# Side-chain substitutions in an antibody Fv modelled against a DHHA1 domain

The target was a DHHA1 domain-containing protein from Chloroflexota: MKHFSIGARDYQKWNGRLIWTTLSLEDRHKIGYPGRDDADLVNVLSSVEDMDVCVIFIEQSDGTVKVSWRAKLGFDVSAVAIQFEGGGHKPAAGATIQGQLDSVKEDVLKATRKLL

The starting antibody Fv had these variable domains: VH: EVKLEESGGGLVQPGGSMKLSCVASRFTFSTSTMNWVRQSPEKGLEWVAQIQSKAKNYATHYAESVKGRFTISRDDSKSSVYLQMNNLRAEDTGIYYCTGPDFINWGQGTLVTVSA VL: DIVMTQAAPSVPVTPGESVSISCRSSKSLLDDYGFNELYWFLQRPGQSPQLLIYRASDRLSGVPDRFSGSGSGTAFTLRISRVEAEDVGVYYCMQDYQAPYTFGAGTKLELK

Predicted structure:
Amino acid sequence: MKHFSIGARDYQKWNGRLIWTTLSLEDRHKIGYPGRDDADLVNVLSSVEDMDVCVIFIEQSDGTVKVSWRAKLGFDVSAVAIQFEGGGHKPAAGATIQGQLDSVKEDVLKATRKLL
Amino acid sequence: EVKLEESGGGLVQPGGSMKLSCVASRFTFSTSTMNWVRQSPEKGLEWVAQIQSKAKNYATHYAESVKGRFTISRDDSKSSVYLQMNNLRAEDTGIYYCTGPDFINWGQGTLVTVSA
Amino acid sequence: DIVMTQAAPSVPVTPGESVSISCRSSKSLLDDYGFNELYWFLQRPGQSPQLLIYRASDRLSGVPDRFSGSGSGTAFTLRISRVEAEDVGVYYCMQDYQAPYTFGAGTKLELK
Repeated sequence: MKHFSIGARDYQKWNGRLIWTTLSLEDRHKIGYPGRDDADLVNVLSSVEDMDVCVIFIEQSDGTVKVSWRAKLGFDVSAVAIQFEGGGHKPAAGATIQGQLDSVKEDVLKATRKLL
Repeated sequence: EVKLEESGGGLVQPGGSMKLSCVASRFTFSTSTMNWVRQSPEKGLEWVAQIQSKAKNYATHYAESVKGRFTISRDDSKSSVYLQMNNLRAEDTGIYYCTGPDFINWGQGTLVTVSA
Repeated sequence: DIVMTQAAPSVPVTPGESVSISCRSSKSLLDDYGFNELYWFLQRPGQSPQLLIYRASDRLSGVPDRFSGSGSGTAFTLRISRVEAEDVGVYYCMQDYQAPYTFGAGTKLELK
């Protein structure tokens, strides 16, 4: 899996069309204000020219992972979020998923790739 | 490149029936919302019907002018969307376009003429 | 139903000029997520409609940057800078804020 950088954040890519990044509890502590940094991260990833869908995984202290999807026109990320008891609309959706960051990431990415 | 190809149009008498087909290629059809849009000199562009993906339970929506007479359906295994048109009227005359999600992709259209 | 109004049925233009095409909706198109659900299409003679702008101001990939959209709520504008011969055709606005989705009557861009 290749690692790429944009701004101060690393992200990963699949098939040239799906990108994602994670924000662990350690990352959130280091940042100090995860809500604002969350919004900045979404904007940064959404600016990558060669992506159709992006996903952000934010580890929570209560043992859940908050997942945010964004998509270019023509893709309905709410159709994926529904599978994880989340929701939203075509270009932007979210879910809060019980589990460890790595396990949630694997499950979400598998389901998200089916959009592409 | 994405292709949508409509077929099934032609000449039909008022009160008659006709079934249009649209075959999609080179995009992920099964997760995409599909639409029919028609065009006539008298009414311009008119959205006709929509069918959502399996994740949205194949929900359908219709323009009021066609409710009860037209039925949109899809076959994901054939990447095809259909429009069954019953009890046709002169005002149904026009070019019928199949469109992909968010109206990004349009077919070339198929002409339906309802005339005595 | 949401009525989409394009007041000008045609706009004459000289190549190289800039033009604006207006569209108004009978109801606000600003959704709960902050998006204006407004599209602009070009239909060139003999062709199917082609999407140019979505969400009032977002240009579809591959559309030249001389096309720009603006506006919010009930009033929207498509601006075409440095008009080229290939820009000739009929421009339609459309809303998908609520079904039934509705189009404007179109504005024809004609060379003088």

The site examined comprised two loop segments, K72–D76 and H89–P91, the helical residues S78, A79, I82 and Q83, and the C-terminal K114–L116. Antibody residues are labelled VH or VL and numbered sequentially along each chain; unlabelled residues belong to the target. All structures and binding effects were computed, and none was measured. Each round was compared with the parent sequence, the best design up to that point.

## The CDR loops and adjoining framework

Round 1 combined VH T31V with VL F35D and R55V, and predicted affinity decreased. Neither the starting Fv nor this variant could be placed reliably on the target, so contacts offered no explanation.

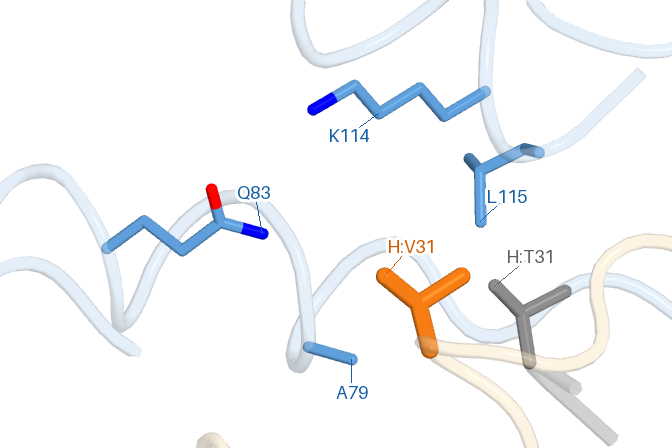
VH T31V near target A79, Q83, K114 and L115, with the old side chain in gray, the new in orange and target residues in blue. Here and below, any dashes link polar atoms that lie close in one sampled model; some don't hold up in repeat predictions, and the text doesn't count them.

In round 2, VH I104K and VL R55I were predicted to impair binding. The pair added a charge to CDR-H3 and removed one from CDR-L2, but the binding mode remained undefined.

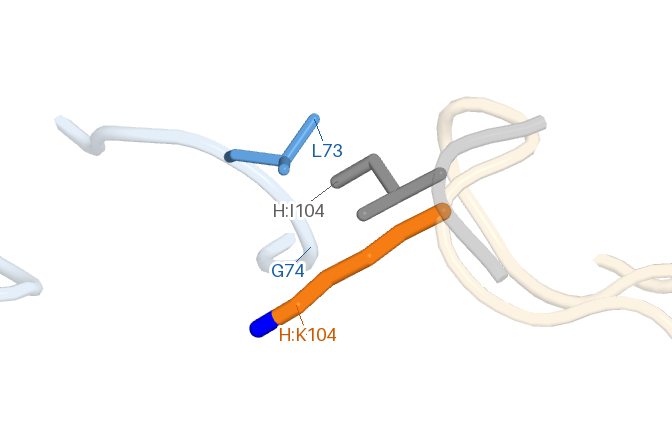
VH I104K beside target L73 and G74.

Round 3 paired VL Y33I in CDR-L1 with the framework substitution VL Y54N, which together were expected to hurt. Two aromatic rings were removed, and again no dependable complex emerged.

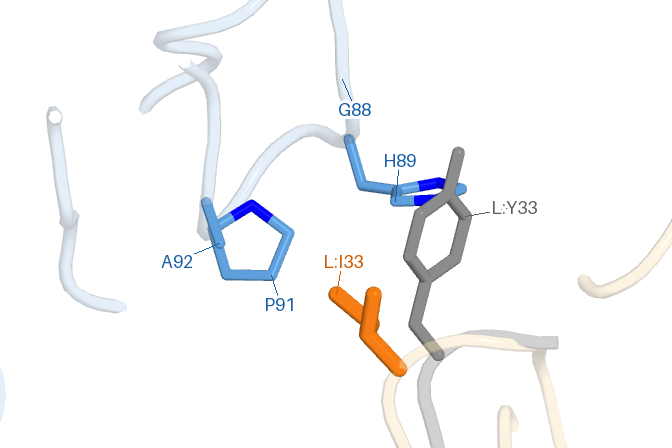
VL Y33I with target G88, H89, P91 and A92.

Round 4 tested VL Y33I alone, and predicted affinity increased greatly. The Fv now adopted a well-defined pose, with VL I33 resting against H89. A compact, branched side chain may fit beside this histidine more easily than tyrosine. The result also implicated VL Y54N in the previous decline. This variant became the parent sequence.

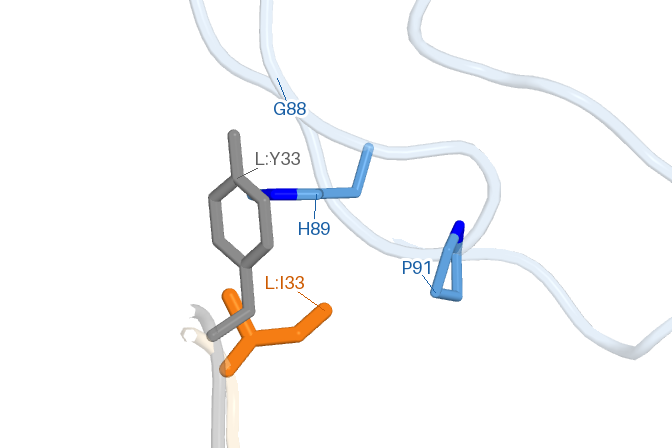
VL Y33I with target G88, H89 and P91.

## Contacts with the target loops and neighbouring helix

In round 5, VH T28S, VH P101I and VL F35L were predicted to diminish binding sharply. In the parent, VH T28 touched L115 and L116 and hydrogen-bonded to the L116 backbone, VH P101 lay against G74, and VL F35 against P91. The variant had no reliable pose, and no single substitution could be blamed.

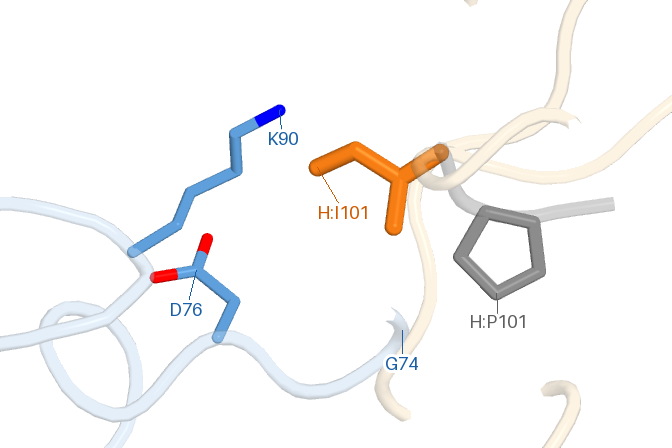
VH P101I, overlaid on the parent pose, with target G74, D76 and K90.

The VL substitutions Y39V, Y54M and R55Y of round 6 were predicted to be very damaging. VL Y39 had grazed L73, VL Y54 had leaned on it, and VL R55 had contacted P91. Reshaping so much of the surface facing the two loops at once may explain why the pose became uncertain.

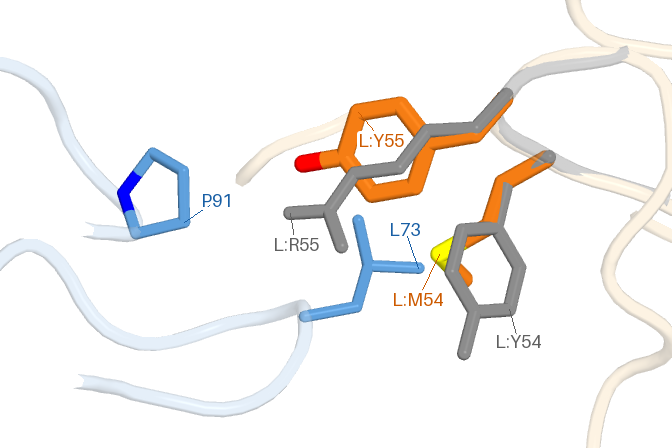
VL R55Y and Y54M, overlaid on the parent pose, with target L73 and P91.

Round 7 introduced only VH K56E, in CDR-H2, and predicted affinity fell steeply. The lysine had formed a salt bridge with D76 and a hydrogen bond with S78, while lying along A79 and I82. Glutamate is shorter and would face D76 with a like charge, a probable reason that the complex was no longer modelled with confidence.

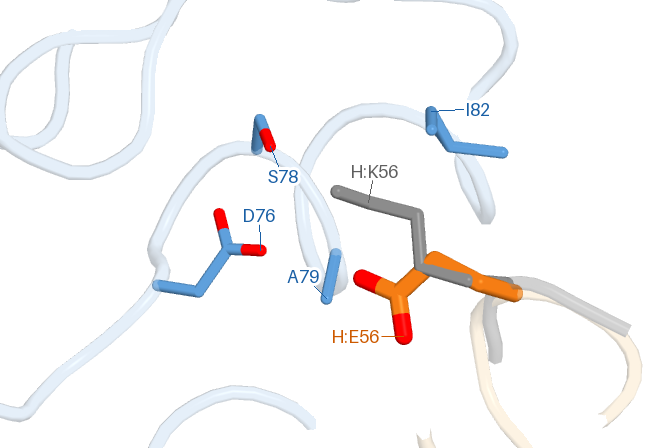
VH K56E, overlaid on the parent pose, with target D76, S78, A79 and I82.

In round 8, VH D102F with VL F35I was expected to hurt considerably. VH D102 had touched L73 and G74, hydrogen-bonded to the G74 backbone and paired with the charge of K90. Phenylalanine can make neither polar interaction, which plausibly cost the variant its defined pose, although replacing the VL ring beside P91 may have contributed.

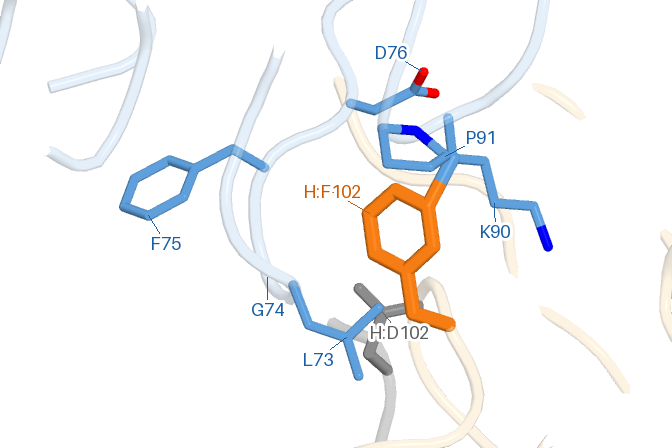
VH D102F among target L73–D76, K90 and P91.

## The surfaces facing A79, L73 and K90

Round 9 brought VH A55P and VL Y54S, which were predicted to be tolerated, with essentially no change in binding. Proline kept the alanine's contact with A79, and serine still reached L73, suggesting that the VL ring was dispensable here. The parent sequence was retained.

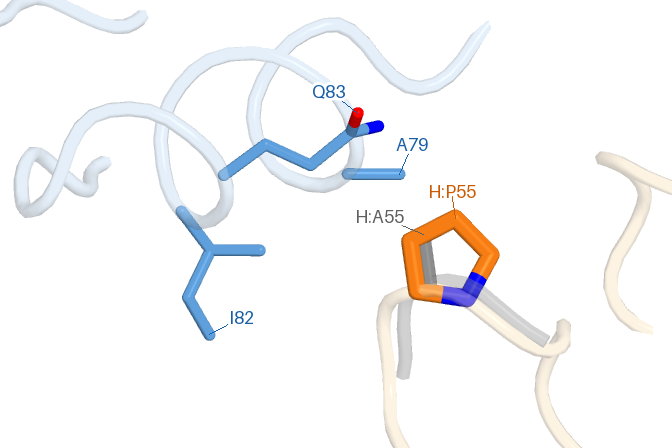
VH A55P beside target A79, I82 and Q83.

In round 10, VL F35L, Y54G and D96L were predicted to improve binding. VL L35 preserved the contact with P91. VL G54 only brushed L73, but VL Y39 and R55 now settled against that leucine, perhaps using room left by the tyrosine. In CDR-L3, VL D96L gave up a salt bridge with K90 and made no persistent contact in its place, so that ion pair appeared nonessential. All three substitutions were carried forward, with their individual shares unresolved.

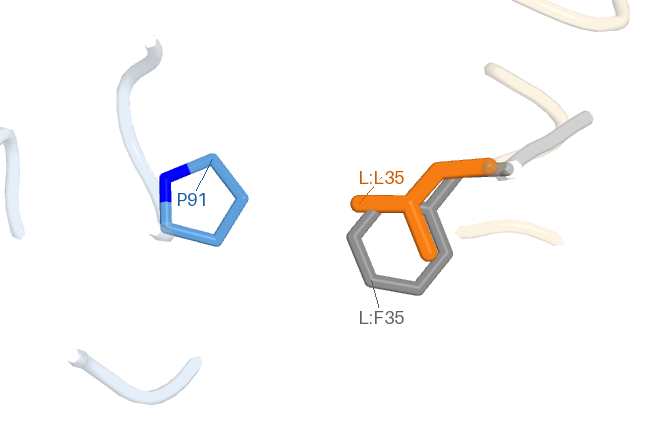
VL F35L against target P91.

Round 11 combined VH Q52K, P101R and I104G, and predicted affinity decreased markedly. VH Q52 had made no lasting target contact, whereas VH P101 met G74 and VH I104 met L73. No trustworthy pose remained. Arginine may have been unwelcome near K90, and glycine offered no side chain to cover L73, but these effects were not separated.

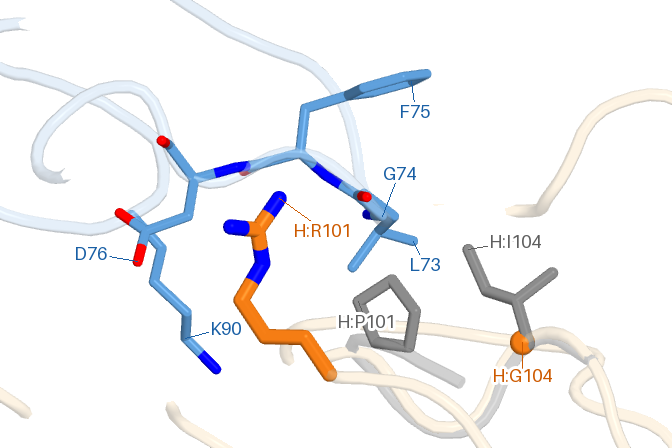
VH P101R and I104G, overlaid on the parent pose, with target L73–D76 and K90.

In round 12, VH D102E and VL Y39W were predicted to impair binding severely. Glutamate kept the hydrogen bond to the G74 backbone and still touched K90, but lost the salt bridge and the L73 contact. Tryptophan met L73 as tyrosine had. The spacing of the VH carboxylate may therefore matter as well as its charge, though the larger VL ring could share responsibility.

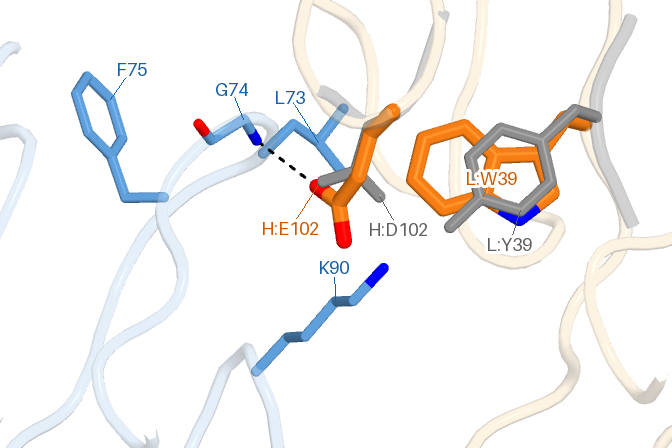
VH D102E and VL Y39W with target L73, G74, F75 and K90.

## The target's C terminus and the light-chain contacts

Round 13 applied VH T28S and P101I, which were predicted to be advantageous. In CDR-H1, threonine had touched L115 and hydrogen-bonded to the L116 backbone; serine bonded to the backbone of both. In CDR-H3, isoleucine extended the proline's contact with G74 to F75, D76 and K90, presumably filling the space between the target loops. Both entered the parent sequence. This variant differed from that of round 5 only by VL Y54G and D96L, so the value of these VH substitutions seemed to depend on the light chain.

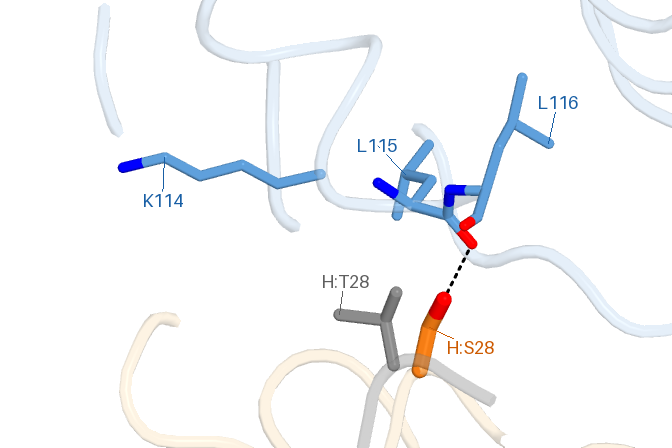
VH T28S beside target K114, L115 and L116.

In round 14, VL D32N and R55L were expected to hurt substantially. Asparagine retained the hydrogen bond to H89, and leucine retained the contacts with L73 and P91 while removing a positive charge close to K90. However, VH D102 and VL D58 both lost contact with L73. Any relief of repulsion was apparently outweighed, possibly by looser packing around that leucine.

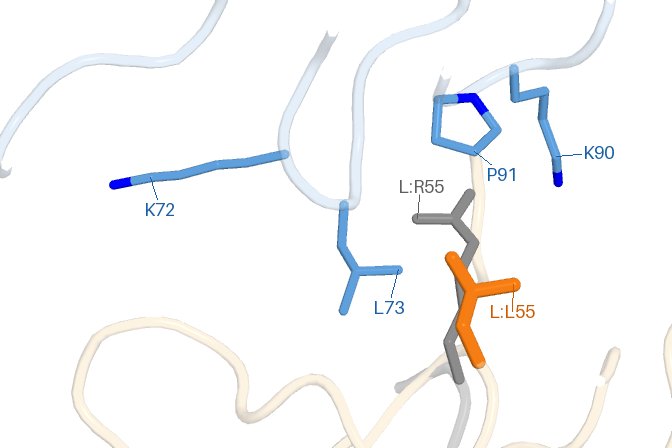
VL R55L with target K72, L73, K90 and P91.

Round 15 restored the framework tyrosine through VL G54Y, and predicted affinity dropped heavily. Glycine had made only marginal contact with L73, yet its replacement left the pose unresolved. Because tyrosine had been accommodated in round 4, it probably conflicted with the interface as subsequently remodelled.

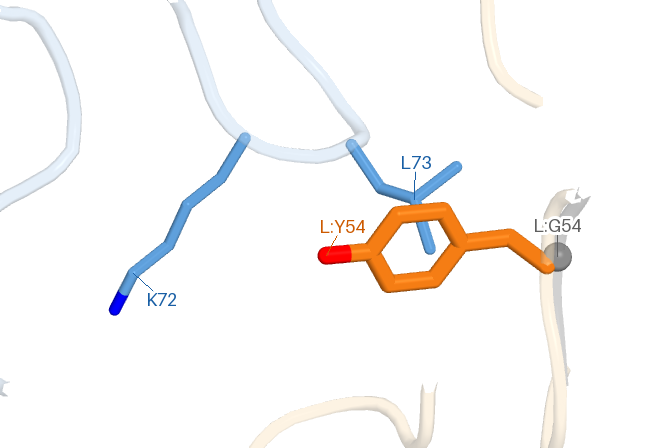
VL G54Y, overlaid on the parent pose, with target K72 and L73.

For round 16, VL D32F, R55N and L96R were predicted to diminish binding greatly. In the parent, VL D32 hydrogen-bonded to H89, VL R55 lay against L73 and P91, and VL L96 skimmed K90. The variant could not be positioned with certainty. A lost hydrogen bond, a shortened side chain and a new positive charge near K90 were all possible causes.

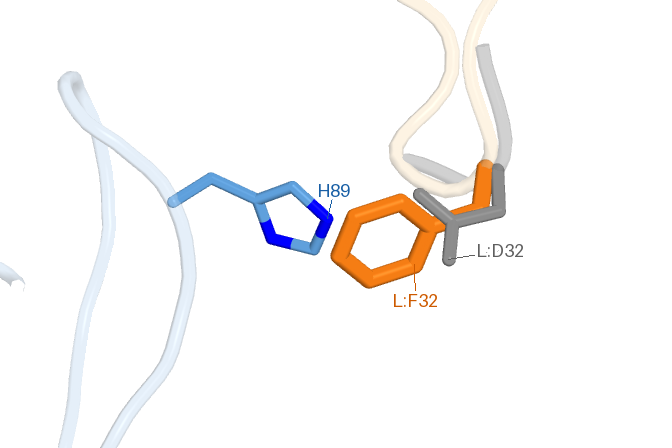
VL D32F, overlaid on the parent pose, with target H89.

## What the target asks of a binder

The best design came from round 13 and carried VH T28S and P101I with VL Y33I, F35L, Y54G and D96L. Its interface was confidently modelled, and its predicted binding far exceeded that of the starting Fv.

Its sequence was: VH: EVKLEESGGGLVQPGGSMKLSCVASRFSFSTSTMNWVRQSPEKGLEWVAQIQSKAKNYATHYAESVKGRFTISRDDSKSSVYLQMNNLRAEDTGIYYCTGIDFINWGQGTLVTVSA VL: DIVMTQAAPSVPVTPGESVSISCRSSKSLLDDIGLNELYWFLQRPGQSPQLLIGRASDRLSGVPDRFSGSGSGTAFTLRISRVEAEDVGVYYCMQLYQAPYTFGAGTKLELK

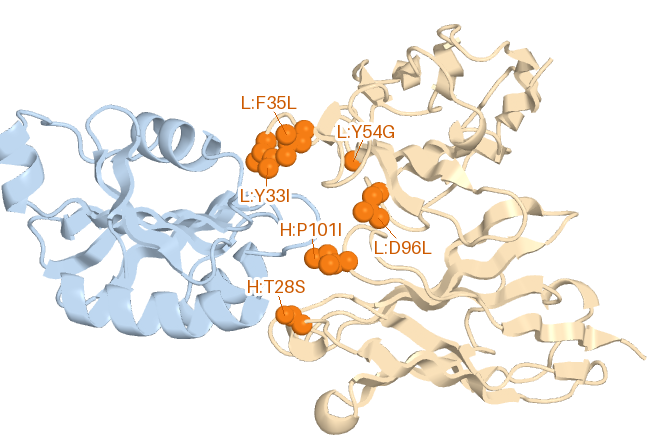
The final complex, with the target in pale blue, the Fv in pale orange and side chains differing from the start as orange spheres.

The predictions favored two charged anchors: lysine at VH 56, facing D76 and S78, and aspartate at VH 102, bridging the G74 backbone and K90. Around them, they favored aliphatic side chains at VL 33 against H89, VL 35 against P91, VH 101 along G74–D76 and VH 104 against L73. VL Y39, R55 and D58 completed the surface around L73, with glycine preferred to tyrosine at VL 54 in the final background. At the edges, VH S28 and VL D32 supplied hydrogen bonds to the C-terminal backbone and H89, respectively.

The clearest changes to avoid, according to the predictions, were charge reversal at VH 56 and a return to tyrosine at VL 54. Replacing VH D102 or VL R55 was also disfavored every time, although only ever tested alongside other substitutions.